The binder covered a mostly helical surface of a hemerythrin-like domain-containing protein from Gammaproteobacteria. Leucines, valines and a tyrosine gave this surface a nonpolar character, interspersed with acidic residues, a lysine, a serine and a threonine.

Target sequence: MISFNELNAQNDKITELSNVLSYLIDDRAVCDTSVTCELFFDYVDRVRMHLDVEERELYQALLSHKDNKVCNTARMFLSGSGEIKRVFSQYLKRWCKNKELRIKDHAQFVKETREMFELVLRRIEDEVERLYPTVRDVNQGWGATA

Starting minibinder, 83 residues: SKKYSEGTEKMSEEELKKLIKDILPELREQIERLAKEKPEKAKMGKALISLLEFMEEFVDGMNKKQLKETVMVFDFADMSLSQ

This is the structural model for those sequences.
């Protein structure tokens, strides 16, 4: 089973990439470089992989839990994971083709990209504050005996 | 500013790879020094170090255009450090 140290390391890397990309996309010439493009798709891949790991490793024990509070927490995060994946897919259809950025309107691209970064950063905060403590408590048997 | 990219137009692919590999440790040192001197820039410094590590991983596979773009990103990083 994946550790919380590994999950937090994934979240730290995603956060670092979003901060780097926020600097790189502001300047149009830098935004158009292959470096920015490669980091952008590394970010996307890491977000998707992180959500997939959580779905594989964290939710089944919570969804089967007798305590409605635990189960509802799992449902909320699983639903949120699906929504992030759907929003990412639509965003990529607008701005990407064949793993290349196709930016016709730079200002709109920056705006939408920063909105995506904010969405993911809020998810990371919610994971640390709510999801991971709930998983930890279930793994220690507390919610499970209730 | 074109601190690193000035003079690169006529460089070969192999010359550009060598240049990038020479710049990486120097630029890393500058970023680390600034992050210690100006704590408000520590988050930016950490992000730029991650950028350099990523670029170092891929430099050997880059074509000439990508190598020139990499050097231009070094100019951007240097400019960001001076703000």
């Amino acid at each position: 089973m994946i550790s919380f140290n590994e999950l937090n390391a994934q979240n730290d890397k995603i956060t670092e990439l979003s901060n780097v990309l926020s600097y790189l996309i502001d300047d149009r010439a830098v935004c158009d470089t292959s470096v920015t493009c490669e980091l952008f798709f590394d970010y996307v891949d890491r977000v998707r992989m992180h959500l997939d790991v959580e779905e594989r490793e964290l939710y089944q024990a919570l969804l089967s839990h007798k305590d409605n509070k635990v189960c509802n927490t799992a449902r909320m995060f699983l639903s949120g994971s699906g929504e992030i994946k759907r929003v990412f897919s639509q965003y990529l259809k607008r701005w990407c083709k064949n793993k290349e950025l196709r930016i016709k309107d730079h200002a709109q691209f920056v705006k939408e990209t920063r909105e995506m970064f904010e969405l993911v950063l809020r998810r990371i905060e919610d994971e640390v504050e709510r999801l991971y403590p709930t998983v930890r408590d279930v793994n220690q048997g507390w919610g499970a005996t209730a | 500013s074109k601190k690193y990219s000035e003079g690169t137009e006529k460089m070969s692919e192999e010359e550009l790879k060598k240049l990038i590999k020479d710049i990486l440790p120097e630029l890393r040192e500058q970023i680390e020094r600034l992050a210690k001197e100006k704590p408000e820039k520590a988050k930016m410094g950490k992000a730029l170090i991650s950028l350099l590590e990523f670029m170092e991983e891929f430099v050997d596979g880059m074509n000439k255009k990508q190598l020139k773009e990499t050097v231009m990103v070094f100019d951007f990083a240097d400019m960001s450090l001076s703000q």

On the binder's second helix, Met44, Leu51, Phe54 and Met55 met the target's nonpolar side chains. On its third, Glu69 hydrogen-bonded to target Ser34, while Val73 and Phe76 extended the packing. All structures were predicted, and every binding outcome was computed from them rather than measured. Each mutant was made from, and compared with, the best design so far, called the template.

## Mutant 1: K46Q, S50H

The predicted effect of K46Q with S50H on binding was negligible. Binder Ser50 had hydrogen-bonded to target Glu16, and histidine rested against that glutamate instead, perhaps an even exchange. Neither residue at binder position 46 made a lasting contact. The starting design remained the template.

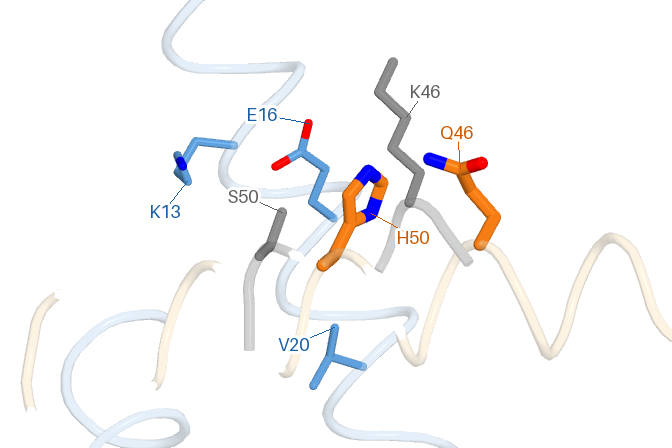
S50H and K46Q, with old side chains in gray, new ones in orange, and target Lys13, Glu16 and Val20 in blue. Each close-up shows one of several predicted models, with close polar atoms joined by dashes; the text follows the consensus of the predictions, so the two can differ.

## Mutant 2: L51K, F58A

L51K and F58A sharply decreased the binder's predicted affinity, leaving no reliable bound arrangement. Binder Leu51 had nestled against target Val20 and Leu24, whereas Phe58 only grazed target Glu38. Burying a charge among hydrocarbon side chains was the likelier problem, although the substitutions were not separated.

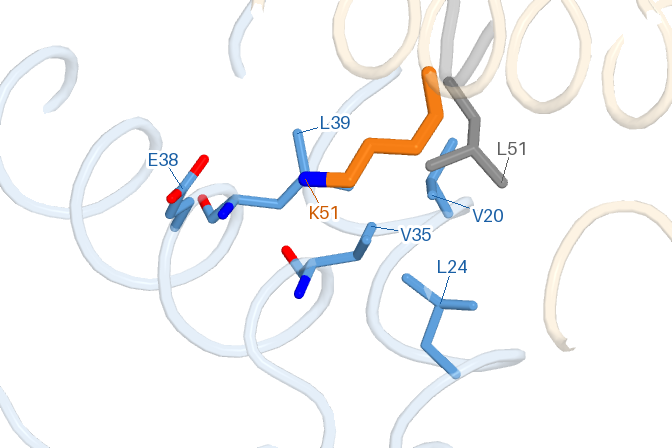
L51K laid onto the earlier design's pose, beside target Val20, Leu24 and Leu39.

## Mutant 3: G45L, S50A

With G45L and S50A applied, binding was expected to persist about unchanged. Binder Ala50 replaced the hydrogen bond to target Glu16 with simple packing, suggesting that the hydroxyl was dispensable. Binder position 45 stayed out of contact, and Val73 lost its hold on target Val35. Neither substitution was kept.

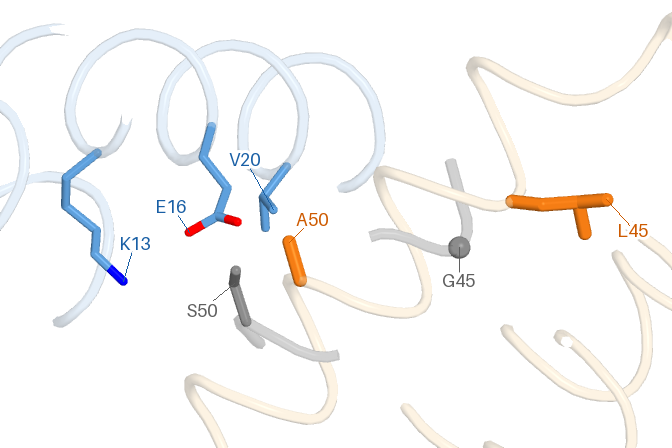
S50A and G45L with target Lys13, Glu16 and Val20.

## Mutant 4: A47R, F54E

Relative to the template, A47R and F54E made the modelled interaction far weaker, and the binder could not be placed with confidence. Its Ala47 had brushed target Asn19 and Val20, and its Phe54 had covered target Leu39. Arginine may have been too bulky, or glutamate ill suited to a leucine with acidic neighbours.

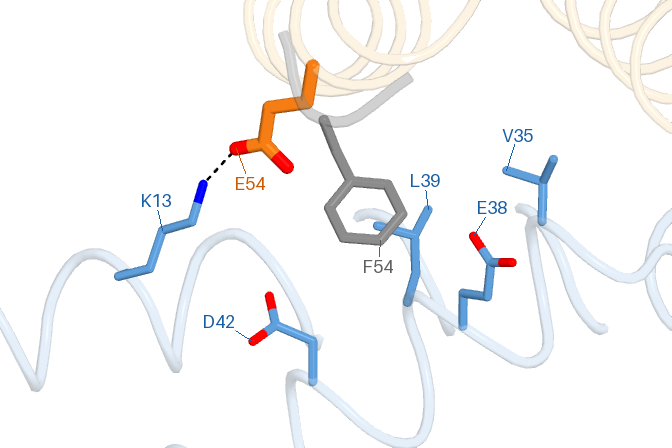
F54E with target Glu38, Leu39 and Asp42.

## Mutant 5: Q66H, M72D

Q66H with M72D had essentially no computed effect on binding. Binder His66 settled against target Ser34, which glutamine had only skimmed, while Asp72 gave up methionine's faint contact with target Ala29 and Thr33. Both positions appeared peripheral, and the template stood.

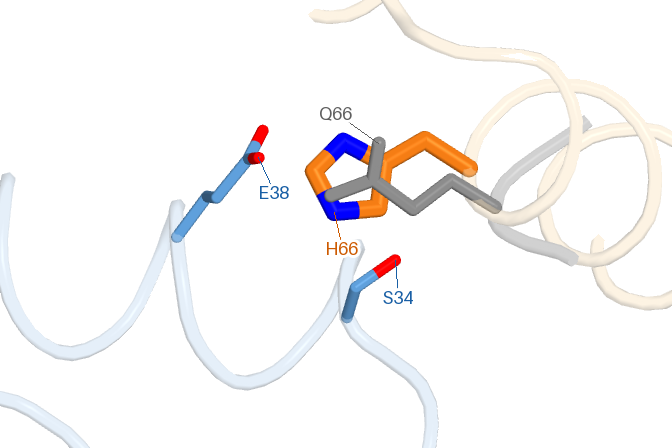
Q66H with target Ser34 and Glu38.

## Mutant 6: A42E, K46R

Within the binder, A42E and K46R left predicted affinity about the same and were not retained. Neither position engaged the target steadily before or after, which probably explained why an added charge and an exchange of basic residues mattered so little.

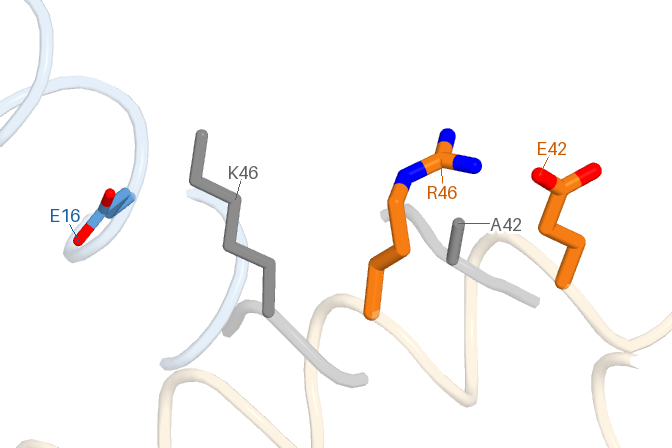
K46R and A42E with target Glu16.

## Mutant 7: L48F, F54Y

When L48F and F54Y were applied, binding was expected to strengthen greatly. Binder Leu48 had made no stable contact, but phenylalanine reached target Tyr23, whose ring offered a broad surface for aromatic packing. Binder Tyr54 kept the existing contact with target Leu39. The new ring pairing seemed the likelier source of the gain, and both substitutions entered the template.

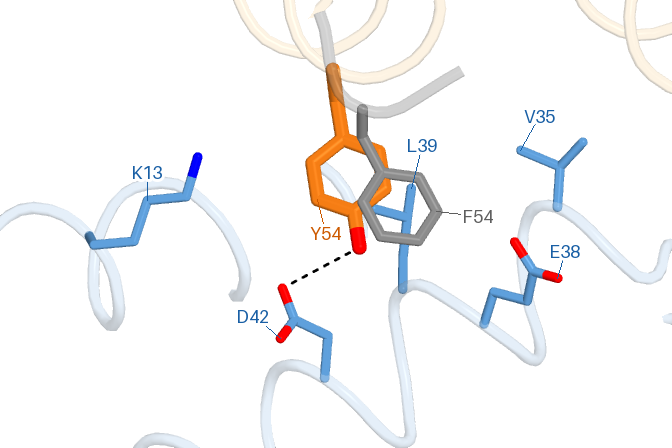
F54Y with target Glu38, Leu39 and Asp42.

## Mutant 8: A47G, Y54F

Against the new template, A47G and Y54F made the predicted interaction neither stronger nor weaker. Binder Ala47 had by now lain against target Val20 and Tyr23, whereas glycine only grazed Glu16 and Val20. Elsewhere, binder Phe54 met target Glu38, Leu39 and Asp42, and binder Lys43, Lys46 and Phe48 gained target Asn19, Glu16 and Val20, respectively.

The earlier gain thus survived without tyrosine, pointing again to Phe48. The template was unchanged.

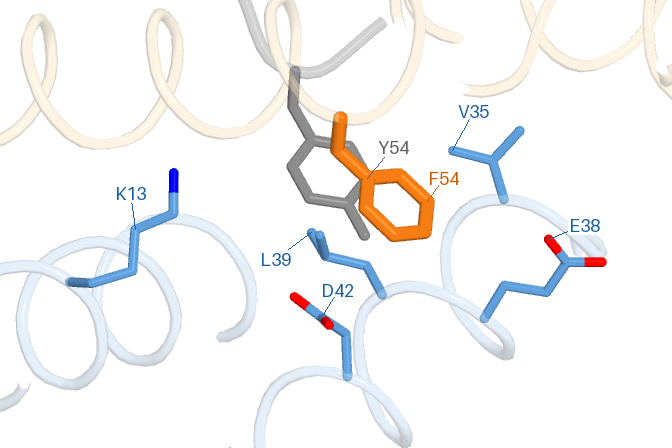
Y54F with target Glu38, Leu39 and Asp42.

## Mutant 9: K65Y, V73Y

The computed effect of K65Y with V73Y was strongly unfavorable, and no dependable complex emerged. Binder Lys65 had lacked a steady partner, but Val73 had sat against target Val35. A tyrosine ring may not have fitted the space that a compact valine had filled.

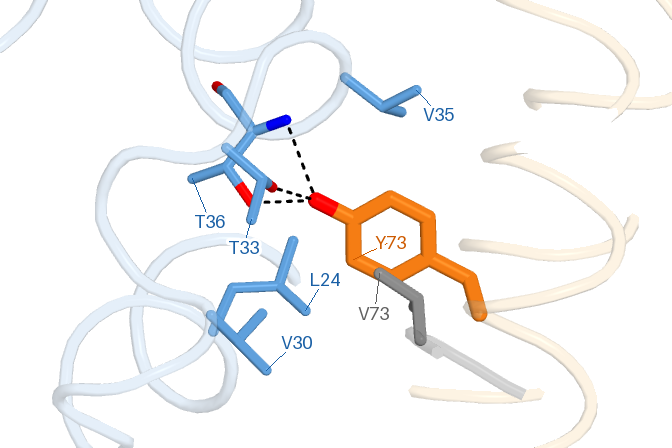
V73Y with target Val30, Thr33 and Val35.

## Mutant 10: M44F, A47I

M44F and A47I greatly decreased predicted affinity. Binder Phe44 still met target Tyr23, and Ile47 added target Asn19 to alanine's contacts. Farther away, binder Tyr54 gained target Lys13 and Leu17, while Phe76 lost target Leu24. The extra bulk may have shifted the binder into a poorer fit despite the new contacts.

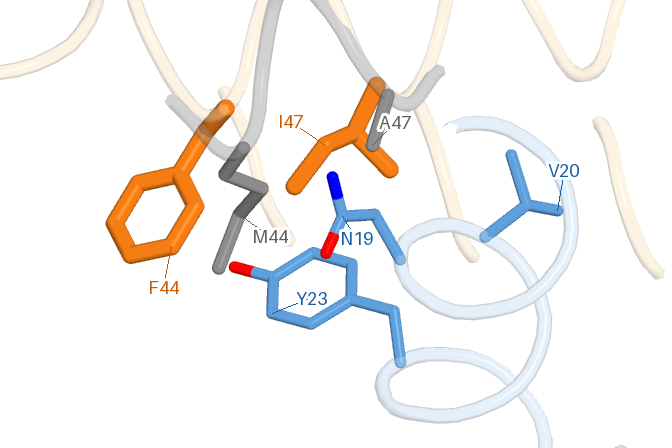
A47I and M44F with target Asn19, Val20 and Tyr23.

## Mutant 11: A47G, Y54F, F58R

With A47G, Y54F and F58R applied, binding was expected to strengthen. Binder Phe58 had lacked a steady contact in the template, whereas arginine lightly touched target Glu38 and Asp42. Binder Glu53 also gained a salt bridge to target Lys13.

Only F58R distinguished this design from mutant 8, so it accounted for the gain in this setting, plausibly by reaching the acidic patch with a flexible, positive side chain. All three substitutions were carried forward.

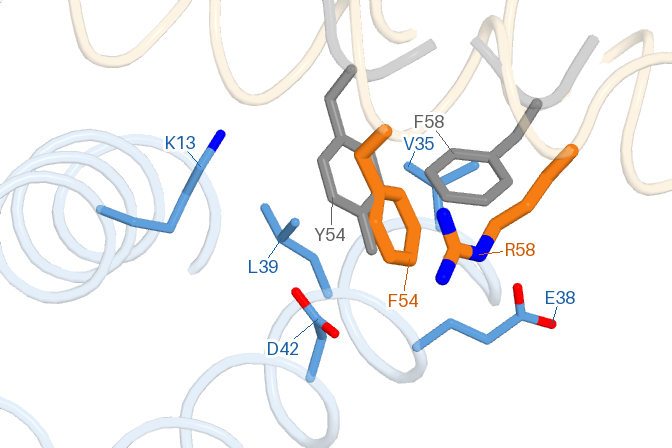
Y54F and F58R with target Lys13, Glu38, Leu39 and Asp42.

## Mutant 12: M44L, F48K, F76H

Compared with that template, M44L, F48K and F76H made the modelled interaction far weaker. All three original binder residues had pressed on target Tyr23, and Leu44 and Lys48 no longer did. Binder His76 kept target Tyr23 and Val30 but lost Leu24 and Asp27. New backbone hydrogen bonds to the tyrosine apparently could not replace its nonpolar enclosure.

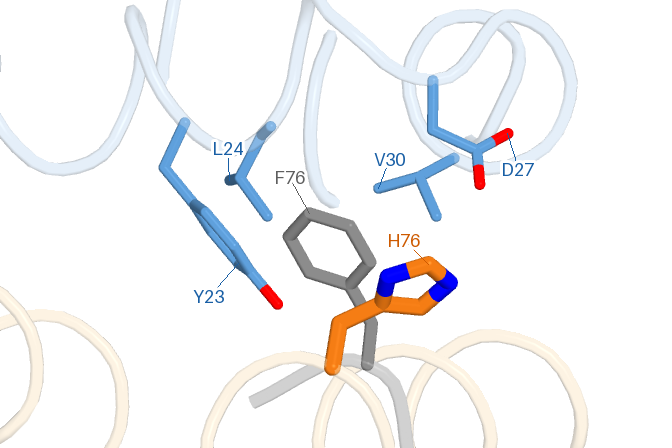
F76H with target Tyr23, Leu24, Asp27 and Val30.

## Mutant 13: G47N, S50A

The predicted effect of G47N with S50A was unfavorable. Unlike glycine, binder Asn47 reached target Tyr23, but binder Lys46, Phe48 and Glu53 lost target Glu16, Val20 and Lys13, respectively. Gains that included a salt bridge from binder Arg58 to target Asp42 did not compensate. Since S50A had been tolerated earlier, crowding at position 47 was the likelier cause.

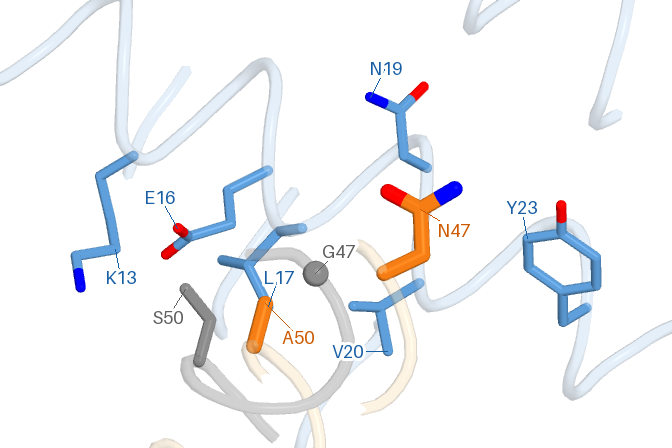
S50A and G47N with target Glu16, Val20 and Tyr23.

## Mutant 14: M55I, R58L, M72V

M55I, R58L and M72V scarcely altered computed affinity and were not kept. Binder Ile55 preserved the nonpolar contact with target Val35, and Val72 had no steady partner. Binder Leu58 leaned on target Glu38, which lost its hydrogen bond from binder Gln66. Reaching that glutamate from position 58 may therefore have mattered more than carrying a charge.

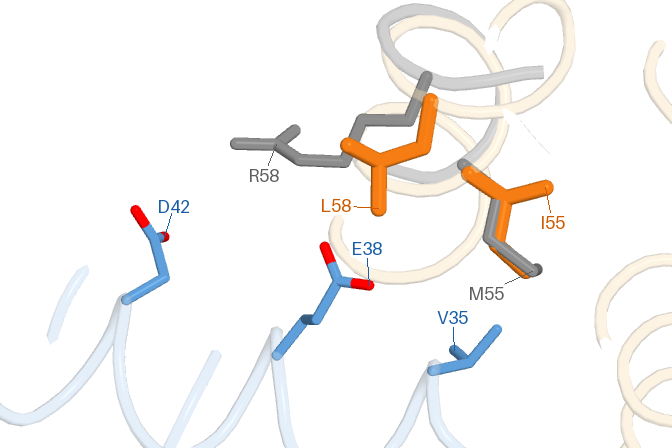
M55I and R58L with target Val35, Glu38 and Asp42.

## Mutant 15: L51M, V73N

When L51M and V73N were applied, binding was expected to weaken greatly. Binder Met51 kept target Leu24 but traded Val20 for Leu39, and binder Phe48 lost target Tyr23. Binder Asn73 hydrogen-bonded to target Thr33 and Thr36, where valine had made only glancing contacts nearby. These polar gains seemingly failed to offset the disturbed central packing.

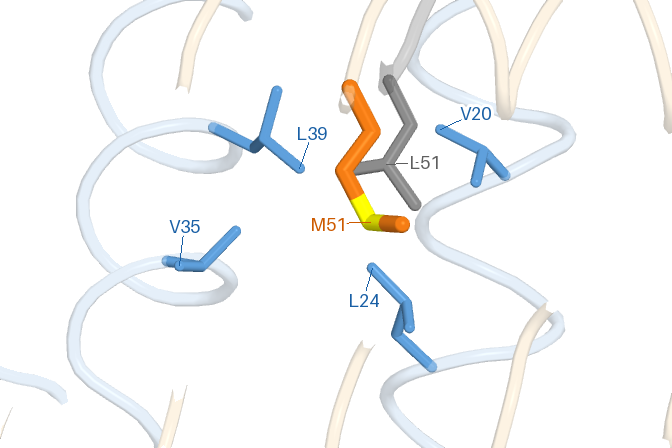
L51M with target Val20, Leu24, Val35 and Leu39.

## Mutant 16: L19H, A35L, S50A

Relative to the template, L19H, A35L and S50A left the modelled interaction about equal, and none was adopted. Binder positions 19 and 35, on the first helix, stayed clear of the target. Binder Ala50 again gave up the hydrogen bond to target Glu16 at little apparent cost, supporting Asn47 as the liability in mutant 13.

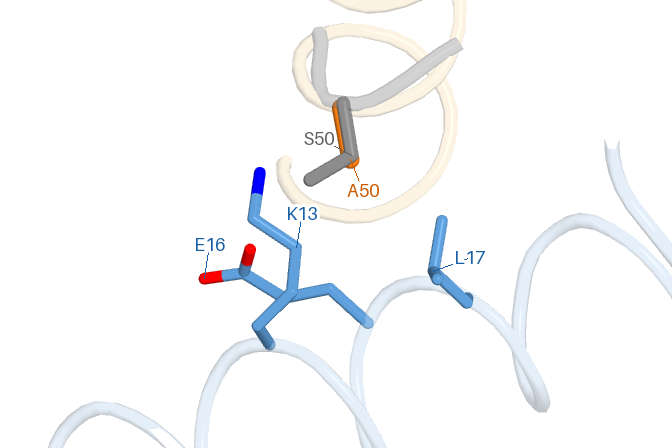
S50A with target Lys13, Glu16 and Leu17.

## Mutant 17: K43R, K46G, R58A

The computed effect of K43R, K46G and R58A was strongly unfavorable. Binder Arg43 retained target Asn19, but Gly46 hardly reached target Glu16, and Ala58 fell short of target Glu38 and Asp42. Removing two positive side chains near acidic residues probably hurt, and consecutive glycines at 46 and 47 may also have loosened the binder's helix.

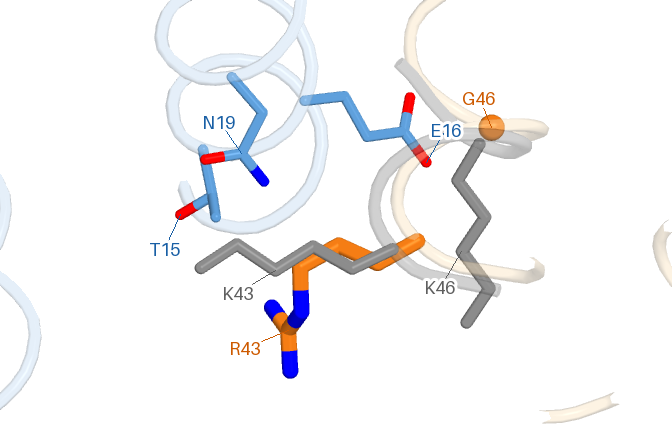
K43R and K46G with target Thr15, Glu16 and Asn19.

## Mutant 18: M44V, F48W, Q66K

Within the binder, M44V, F48W and Q66K did not appreciably alter predicted affinity. Its Val44 kept target Tyr23, Trp48 added target Leu24 to phenylalanine's contacts, and Lys66 replaced a hydrogen bond to target Glu38 with a salt bridge. The contacts did not explain why these additions brought no gain. The template was retained.

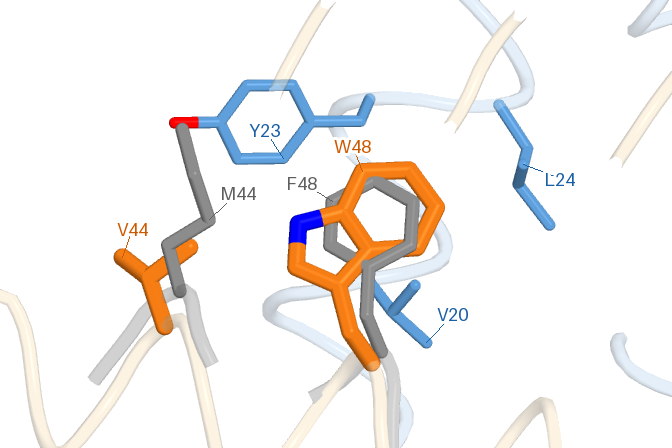
F48W and M44V with target Val20, Tyr23 and Leu24.

## Mutant 19: F48W, M55H

With F48W and M55H applied, binding was expected to weaken sharply. Binder Trp48 made the same contacts as in the preceding mutant, which cast suspicion on His55. Histidine still touched target Val35, so no lost contact explained the result, but its polar ring may have suited that nonpolar site less well than methionine or isoleucine.

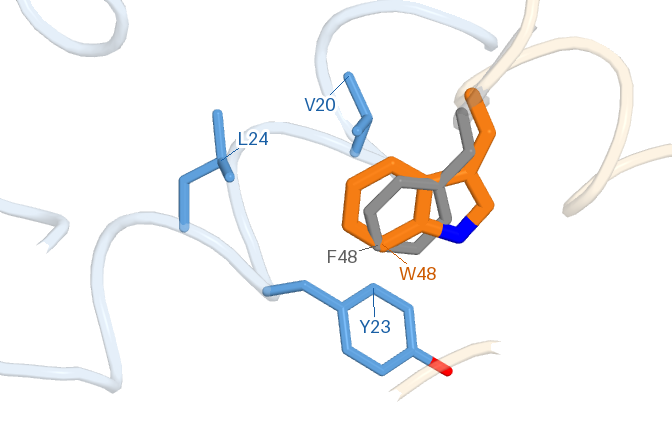
F48W with target Val20, Tyr23 and Leu24.

## The resulting interface

Mutant 11 was the best design overall, with predicted binding far better than that of the start. It differed by A47G, L48F and F58R, position 54 having returned to phenylalanine.

Final sequence: SKKYSEGTEKMSEEELKKLIKDILPELREQIERLAKEKPEKAKMGKGFISLLEFMEERVDGMNKKQLKETVMVFDFADMSLSQ

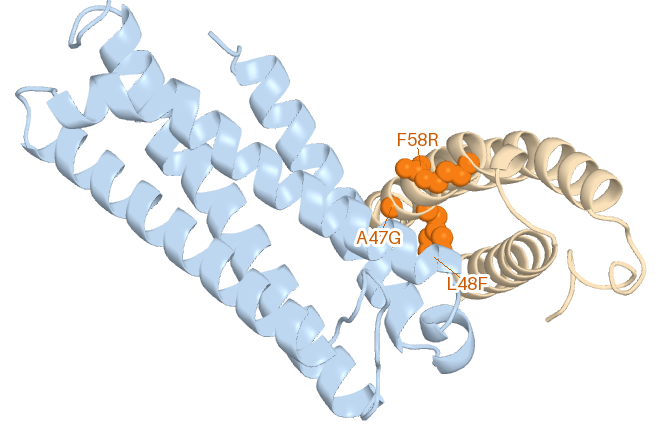
The final complex, with the target in pale blue, the binder in pale orange and the side chains that differ from the start as orange spheres.

The predictions favored a nonpolar centre on the binder: aromatic residues at 48 and 76 around target Tyr23, leucine at 51 against target Val20 and Leu24, phenylalanine or tyrosine at 54 over target Leu39, and methionine or isoleucine at 55 on target Val35. They also favored glycine or alanine at binder position 47 and a compact valine at 73. At the edges, they favored side chains able to reach the target's acids, such as lysine at 46 and arginine or leucine at 58. Binder Glu53 and Glu69 supplied polar contacts but were never varied, while positions 50, 66 and 72 tolerated change.

Because substitutions came in groups, most individual liabilities were inferred. With that reservation, the predictions favored avoiding charged or polar residues in the binder's nonpolar centre, added bulk at 47 or 73, and the joint shortening of side chains at 46 and 58.